Mutations in a nanobody designed against a bacterial ABM domain-containing protein

Target, a bacterial ABM domain-containing protein: MEVFCVTVEYEGVRPSDNYTSFTLWATLEGARRALKQERKDILKKPGWSEDTIEADEDDRFSATIDEYYSESYNVTISKEPVHE

Starting nanobody (numbered sequentially, as is the target): QVQLQESGGGLVQPGGSLRLSCSASGSTSGLLVMGWYRQALGKQRELVANIFPSGRTLYIDSVKGRFTISRDNAKNMVYLQMNSLKPEDTAVYFCNAITVELGGGIKFYEYWGQGTQVTVSS

Backbone model:
Amino acid sequence: MEVFCVTVEYEGVRPSDNYTSFTLWATLEGARRALKQERKDILKKPGWSEDTIEADEDDRFSATIDEYYSESYNVTISKEPVHE
Amino acid sequence: QVQLQESGGGLVQPGGSLRLSCSASGSTSGLLVMGWYRQALGKQRELVANIFPSGRTLYIDSVKGRFTISRDNAKNMVYLQMNSLKPEDTAVYFCNAITVELGGGIKFYEYWGQGTQVTVSS
């Protein structure tokens, strides 16, 4: 049996802006809804758009702004085993 | 119910090392994720590191290469080896555990230790 982990990683222009977080989901469908929500929220931010997307998959979303500075988001779904 | 007890905090000079330990007791059969968070004075609690059942680890960027999380499942212990400590690592460090219950549907529960102070000062 498995549970699902959604991990969000942001690398900003300044190291102090970097963050990492995760959430746990009972179902893959729940994890995919969470990833889709992260995608939606990221693309609303100034400077981010569909042109910044590098990966747009059911279990992975990534986007990068790469002008003078590099900023990136990476959102992934992973599985973790659960023992009875 | 899971109880978490931290130890190993203290005062250390910049560049020094500390090893934090956390003991989990009680209903530990559902332990899923264990980890460490920290809270500096006047700041929000933030993730430091987590270790998952698969052995996968997750670190915030500011501690990568300096901190190592590890776990002893037989003893229900989680450890944080902290090397090359900097003044900005000063915080109360909290042990965290997430358990899973499978009966009637999958449910997650989160537990916190009381915290242990780490102070990095010249």

All structures and changes in binding described here are computed predictions, not measurements.

(1) The S54R variant shows poorer predicted binding than the starting design. In the binder's CDR2 loop, S54 hydrogen bonds to target E80 through both its backbone and its side chain. Arginine makes neither bond and rests against target P81, while binder P53 loses its packing on target E80 and P81, and binder F52 leaves target F22. The lost hydrogen bonds and disturbed loop probably account for the decline. The starting design remains the running best.

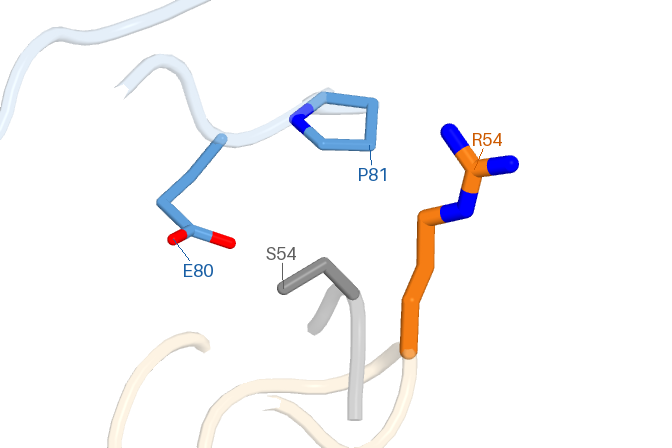
S54R beside target E80 and P81, with the old side chain in gray, the new one in orange and target residues in blue. Throughout, dashed lines are the polar contacts of just the one model drawn; the text follows the consensus of the predictions, so the two can differ.

(2) With L32M, the binder's modelled hold on the target is neither tighter nor looser. Leucine at this CDR1 position contacts target V3, and the longer, more flexible methionine also reaches target L24 and V82. Both side chains suit this nonpolar patch, but the wider reach brings no evident benefit, and L32 stays.

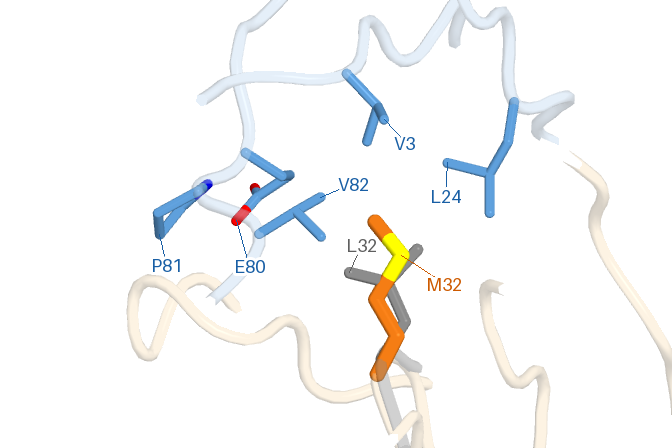
L32M with target V3, L24, E80, P81 and V82.

(3) The N50I mutation is predicted to enhance binding. Both side chains at this CDR2 position lie against target F22, but isoleucine offers the ring a hydrocarbon surface in place of a polar amide, which is plausibly a better match. The surroundings also adjust: binder L47 gains target F22, binder F52 trades target F22 for L24, and binder P53 draws back from target E80 and P81. N50I is carried forward.

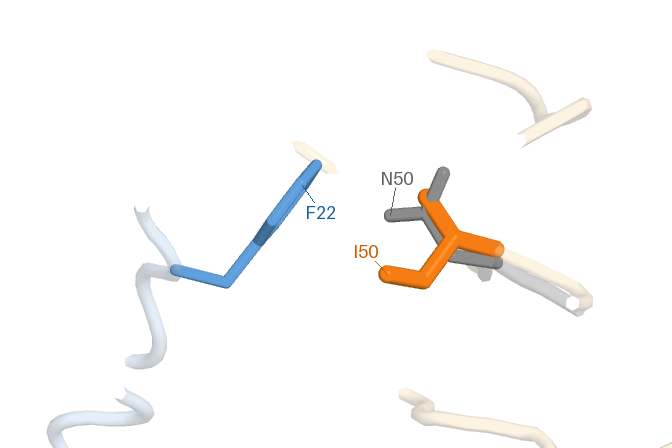
N50I with target F22.

(4) Y59L, when placed in the running best, leaves predicted binding where it was. The CDR2 tyrosine only grazes target T20, and leucine makes no lasting contact with the target, so removing the ring appears to cost little. The mutation is not kept.

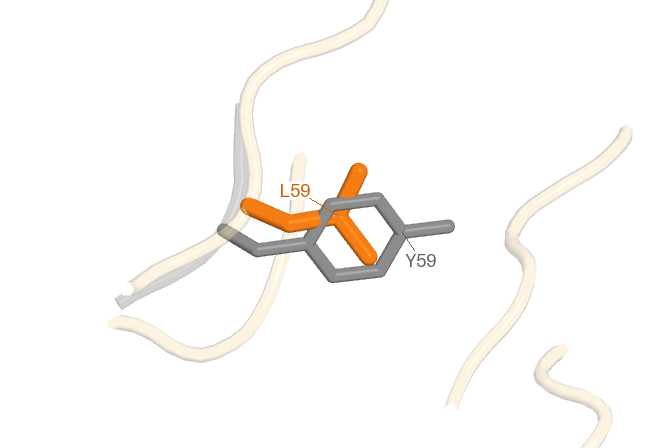
Y59L, with no target residue near enough to show.

(5) The L102F variant shows unchanged binding in the prediction. In CDR3, phenylalanine meets the same target residues as leucine, namely M1, V82 and E84, while binder I106 loses contact with target V3. The larger aromatic side chain finds no new partner, and the running best is unaltered.

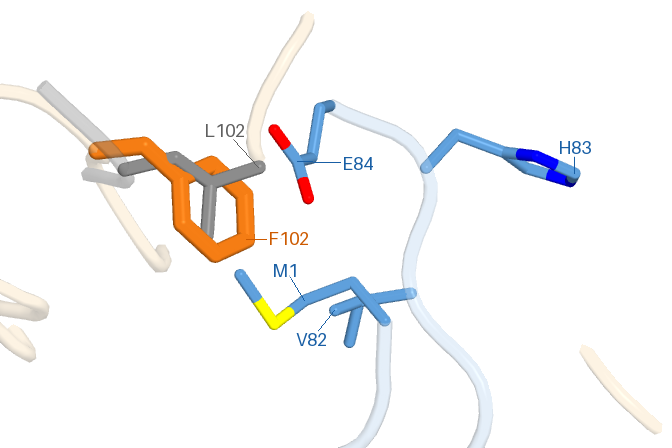
L102F with target M1, V82, H83 and E84.

(6) Y59E neither tightens nor loosens the computed hold on the target. Glutamate gives up the tyrosine's marginal contact with target T20 and forms no stable interaction of its own. A negative charge seems to be tolerated at this edge of the interface, but it is not adopted.

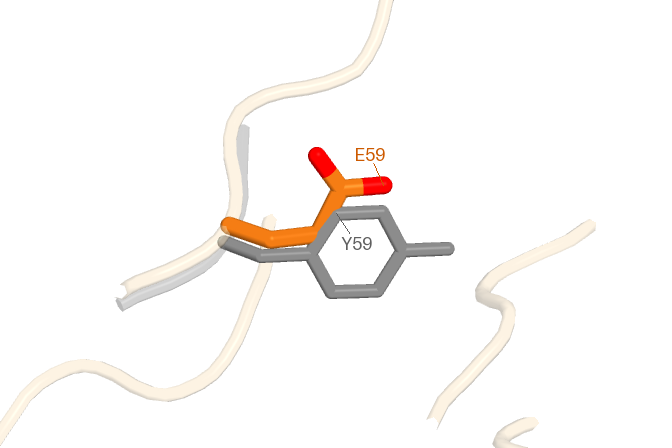
Y59E, with no target residue within drawing range.

(7) F108P is predicted to reduce binding sharply. The CDR3 phenylalanine sits against target V3, L24, W25 and A26, whereas proline has no steady partner. The binder shifts on the target: its G30 forms a backbone-to-backbone hydrogen bond with target H83, and its L32 and V33 meet target L24 and F22, respectively. Meanwhile binder L47, F52 and L58 lose target F22, L24 and T20, respectively. Removing the ring from a hydrophobic patch is the likely cause, perhaps compounded by proline's constraint on the backbone. F108 is retained.

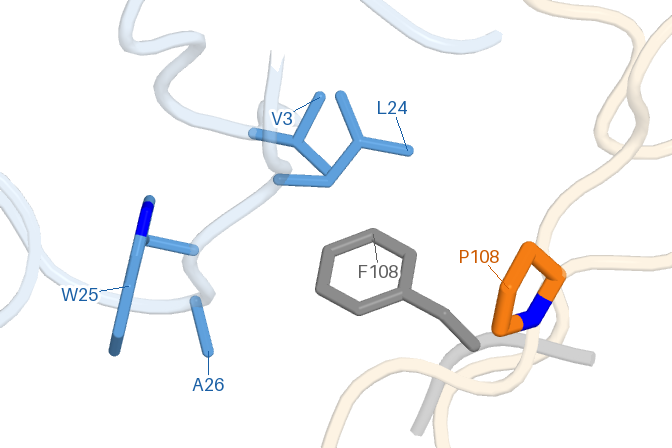
F108P with target V3, L24, W25 and A26.

(8) Introducing E101D into the running best has no appreciable effect on expected binding. Neither acidic side chain at this CDR3 position engages the target consistently, which fits the indifference to a shorter residue of the same charge. E101 stays.

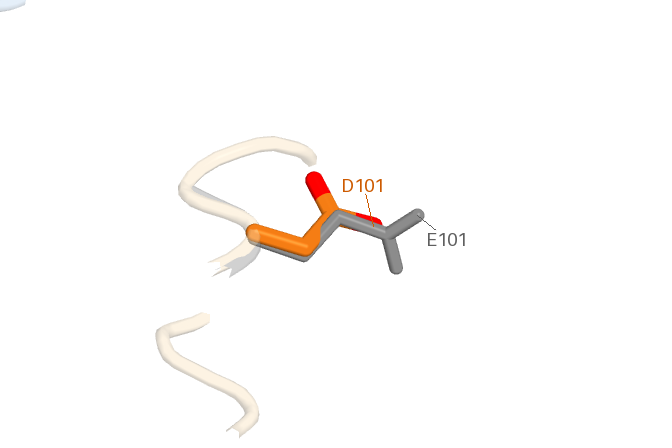
E101D, with no target residue close enough to appear.

(9) The Y59T variant shows about the same predicted binding as the running best. The small, branched threonine does not preserve the tyrosine's faint contact with target T20. As with leucine and glutamate, that loss seems unimportant, and the mutation is set aside.

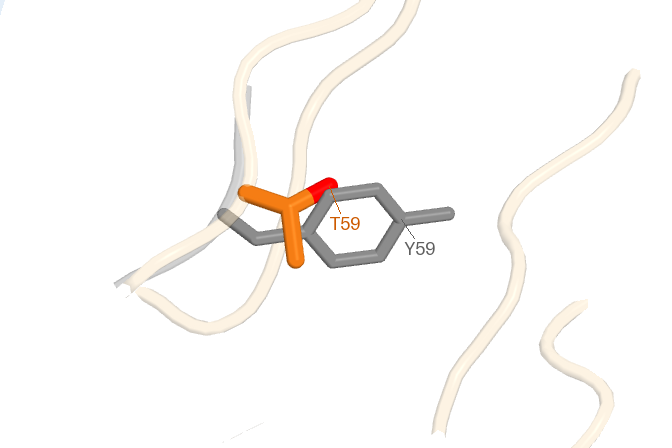
Y59T, with no target residue near enough to draw.

(10) With L102R, the modelled hold on the target is essentially unchanged. Arginine keeps the leucine's contact with target M1 but loses V82 and E84, and binder I106 comes away from target V3. Despite its positive charge, arginine forms no salt bridge with target E84. It is not carried forward.

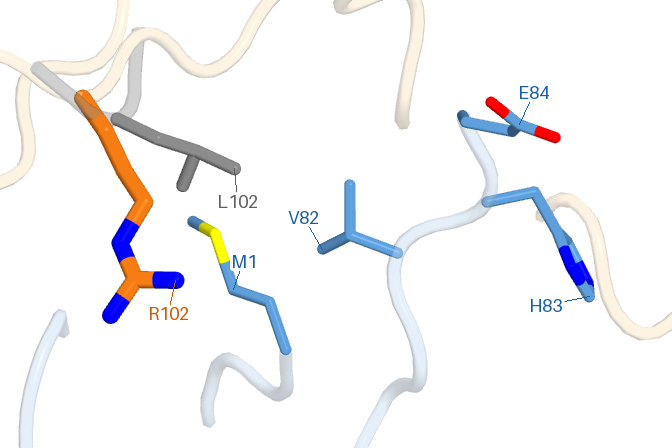
L102R with target M1, V82, H83 and E84.

(11) For L102D, the prediction is enhanced binding. Of the leucine's target partners, M1, V82 and E84, aspartate retains only M1, and binder I106 again loses target V3. These contacts do not explain the gain, since arginine produces the same pattern without benefit. Aspartate's small size or negative charge may matter, but this is conjecture. L102D joins N50I in the running best.

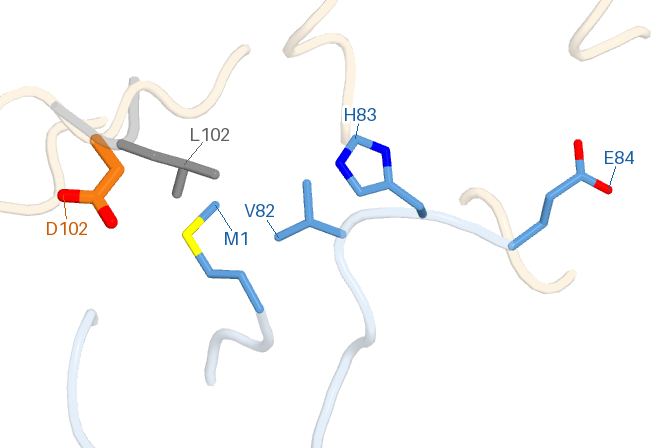
L102D with target M1, V82, H83 and E84.

(12) P53I and S54R, placed together in the running best, shift predicted binding favorably. Beforehand, these CDR2 residues only brush the target, P53 at P81, V82 and E84, and S54 at E80. Afterward, I53 lies along target V82, H83 and E84, while R54 contacts target P81 and E84 and hydrogen bonds to the backbone of target H83. Binder framework residue N73 also gains packing and a hydrogen bond with target E84. Fuller engagement of the target's C-terminal tail probably underlies the gain, although neither mutation can be credited alone. The contrast with variant 1 may reflect the neighboring isoleucine, or the fact that S54 no longer has hydrogen bonds to lose. Both mutations are kept.

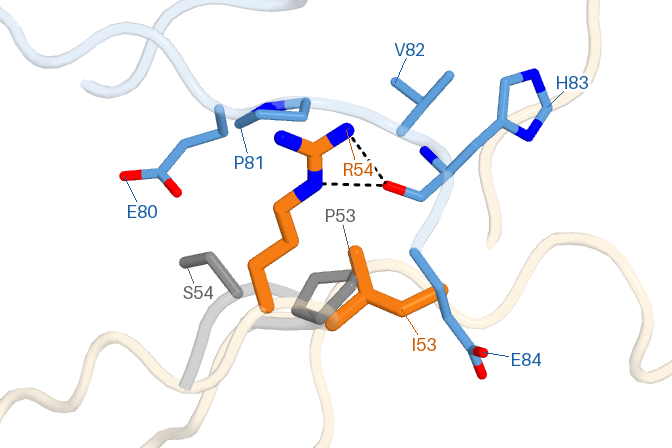
P53I and S54R with target E80, P81, V82, H83 and E84.

(13) The I98F variant shows unchanged computed binding. Either side chain at this CDR3 position covers target F22 and L24. With phenylalanine, binder L32 gains target L24, but binder L58 loses target F22 and binder D61 loses its hydrogen bond to target N18. These changes may offset one another, and I98 remains.

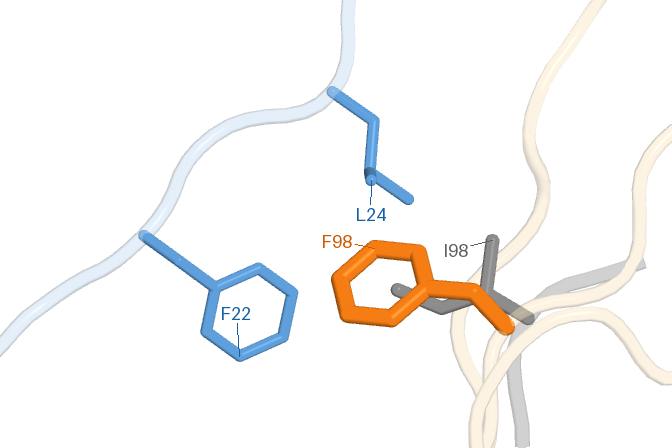
I98F with target F22 and L24.

(14) I106V makes the predicted hold on the target neither tighter nor looser. The shorter valine in CDR3 still touches target M1 and A26 but no longer reaches V3, and binder L58 parts from target F22. Those contacts appear dispensable in this setting. The running best keeps I106.

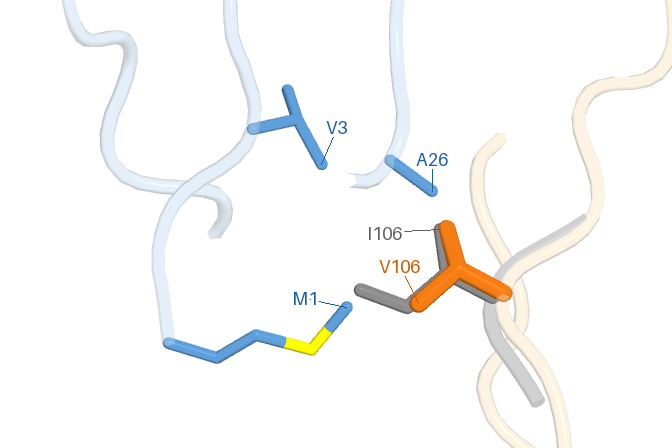
I106V with target M1, V3 and A26.

(15) F52H is predicted to reduce binding greatly. In the running best, this CDR2 phenylalanine nestles against target C5, L24 and E80. The histidine variant cannot be placed reliably on the target, so its contacts are unknown. A reasonable inference is that the smaller, more polar ring is a poor match for the nonpolar surface of target C5 and L24. F52 is retained.

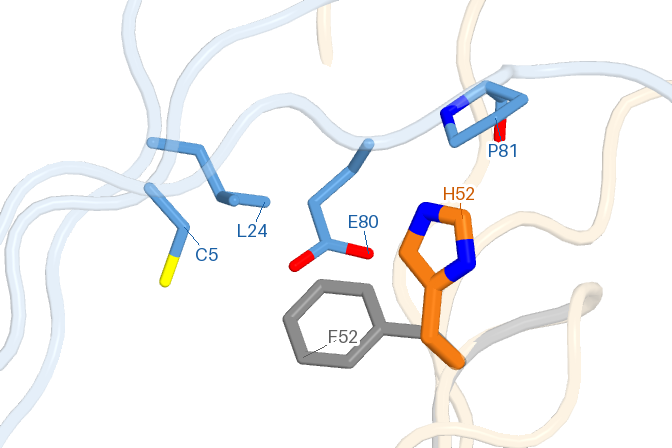
F52H, overlaid on the earlier design's pose, with target C5, L24, E80 and P81.

(16) I106F, when placed in the running best, leaves modelled binding where it was. Phenylalanine preserves the contacts with target M1, V3 and A26 and adds V82, but binder L32 loses that same valine. Together with I106V, this suggests that the position accepts hydrophobic side chains of various sizes. The mutation is not adopted.

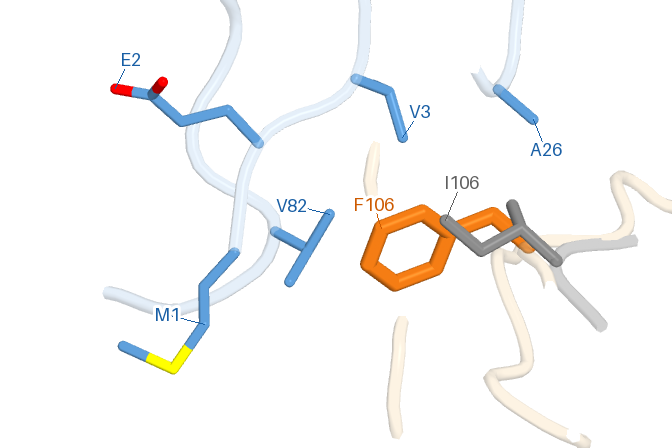
I106F with target M1, E2, V3, A26 and V82.

(17) The F108A variant shows poorer predicted binding. Alanine maintains none of the ring's contacts with target V3, L24, W25 and A26. Elsewhere, binder F52 loses target L24, binder L58 loses target F22, and the hydrogen bond from binder D61 to target N18 disappears. Because alanine lacks proline's backbone constraint, the result suggests that the large side chain itself matters, with proline adding a further penalty in variant 7. F108 stays.

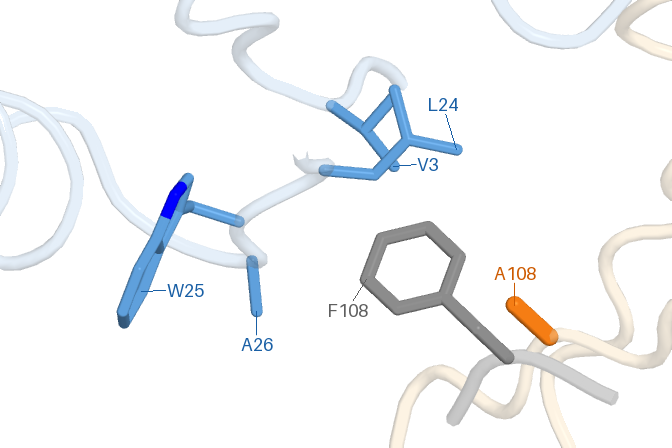
F108A with target V3, L24, W25 and A26.

(18) With R56L, the binder's expected hold on the target is looser. The CDR2 arginine hydrogen bonds to target S78 and lies against target E80, with which it forms a salt bridge. Leucine still touches E80 but can supply neither polar interaction, which probably explains the loss. R56 is retained.

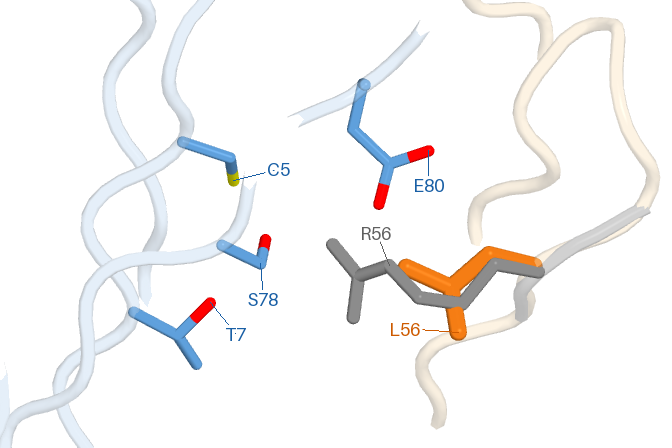
R56L with target C5, T7, S78 and E80.

(19) Y59F is predicted to make no real difference to binding. Phenylalanine skims target T20 just as tyrosine does, so the hydroxyl group appears to contribute little at the interface. The mutation is not kept.

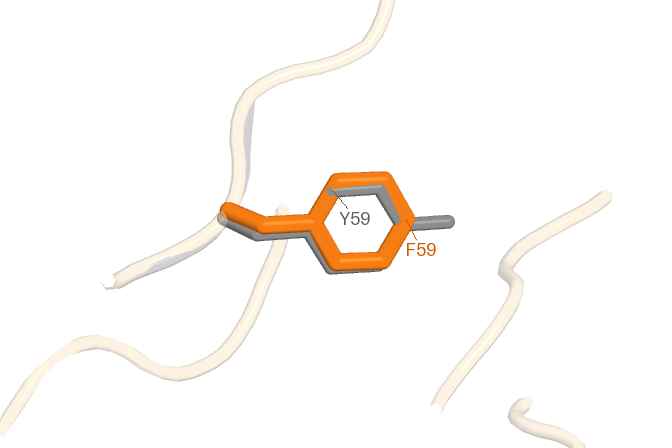
Y59F, with no target residue close enough to show.

The best design overall is variant 12, which carries N50I, P53I, S54R and L102D. Its predicted binding is far better than that of the starting design, and its interface is modelled with confidence.

Final nanobody: QVQLQESGGGLVQPGGSLRLSCSASGSTSGLLVMGWYRQALGKQRELVAIIFIRGRTLYIDSVKGRFTISRDNAKNMVYLQMNSLKPEDTAVYFCNAITVEDGGGIKFYEYWGQGTQVTVSS

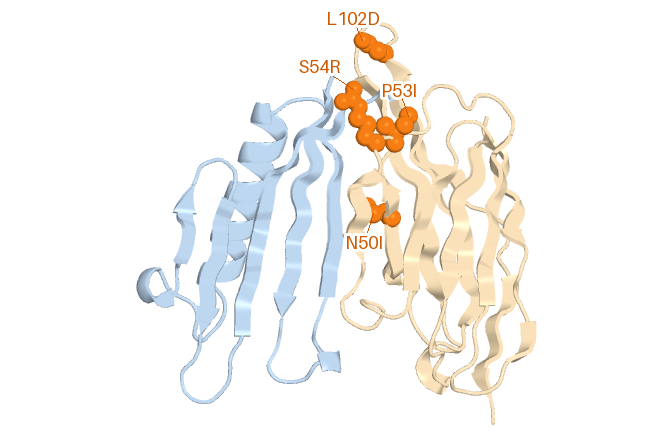
The final complex, with the target in pale blue, the binder in pale orange and side chains that differ from the start as orange spheres.

Against this target, the predictions favor a binder that covers the nonpolar face of the strands with hydrophobic side chains. The clearest requirements are binder F52, on target C5, L24 and E80, and binder F108, on target V3, L24, W25 and A26. Isoleucine is preferred to asparagine at binder position 50, where it joins L47, L58 and I98 around target F22.

Toward the target's C terminus, the predictions favor a mixture of polar bonds and packing. Binder position 56 does better with arginine, which pairs with target S78 and E80. Binder I53 and R54, supported only as a pair in a design already carrying I50 and D102, engage the target's tail from P81 to E84. Aspartate is the preferred residue among those tried at binder position 102, beside target M1, for reasons that remain unclear.

The predictions argue against histidine at binder position 52, proline or alanine at 108, leucine at 56, and S54R alone in the starting design. Larger hydrophobic residues at binder positions 98 and 106, methionine at 32, and the substitutions tried at the peripheral positions 59 and 101 are tolerated but bring no predicted gain.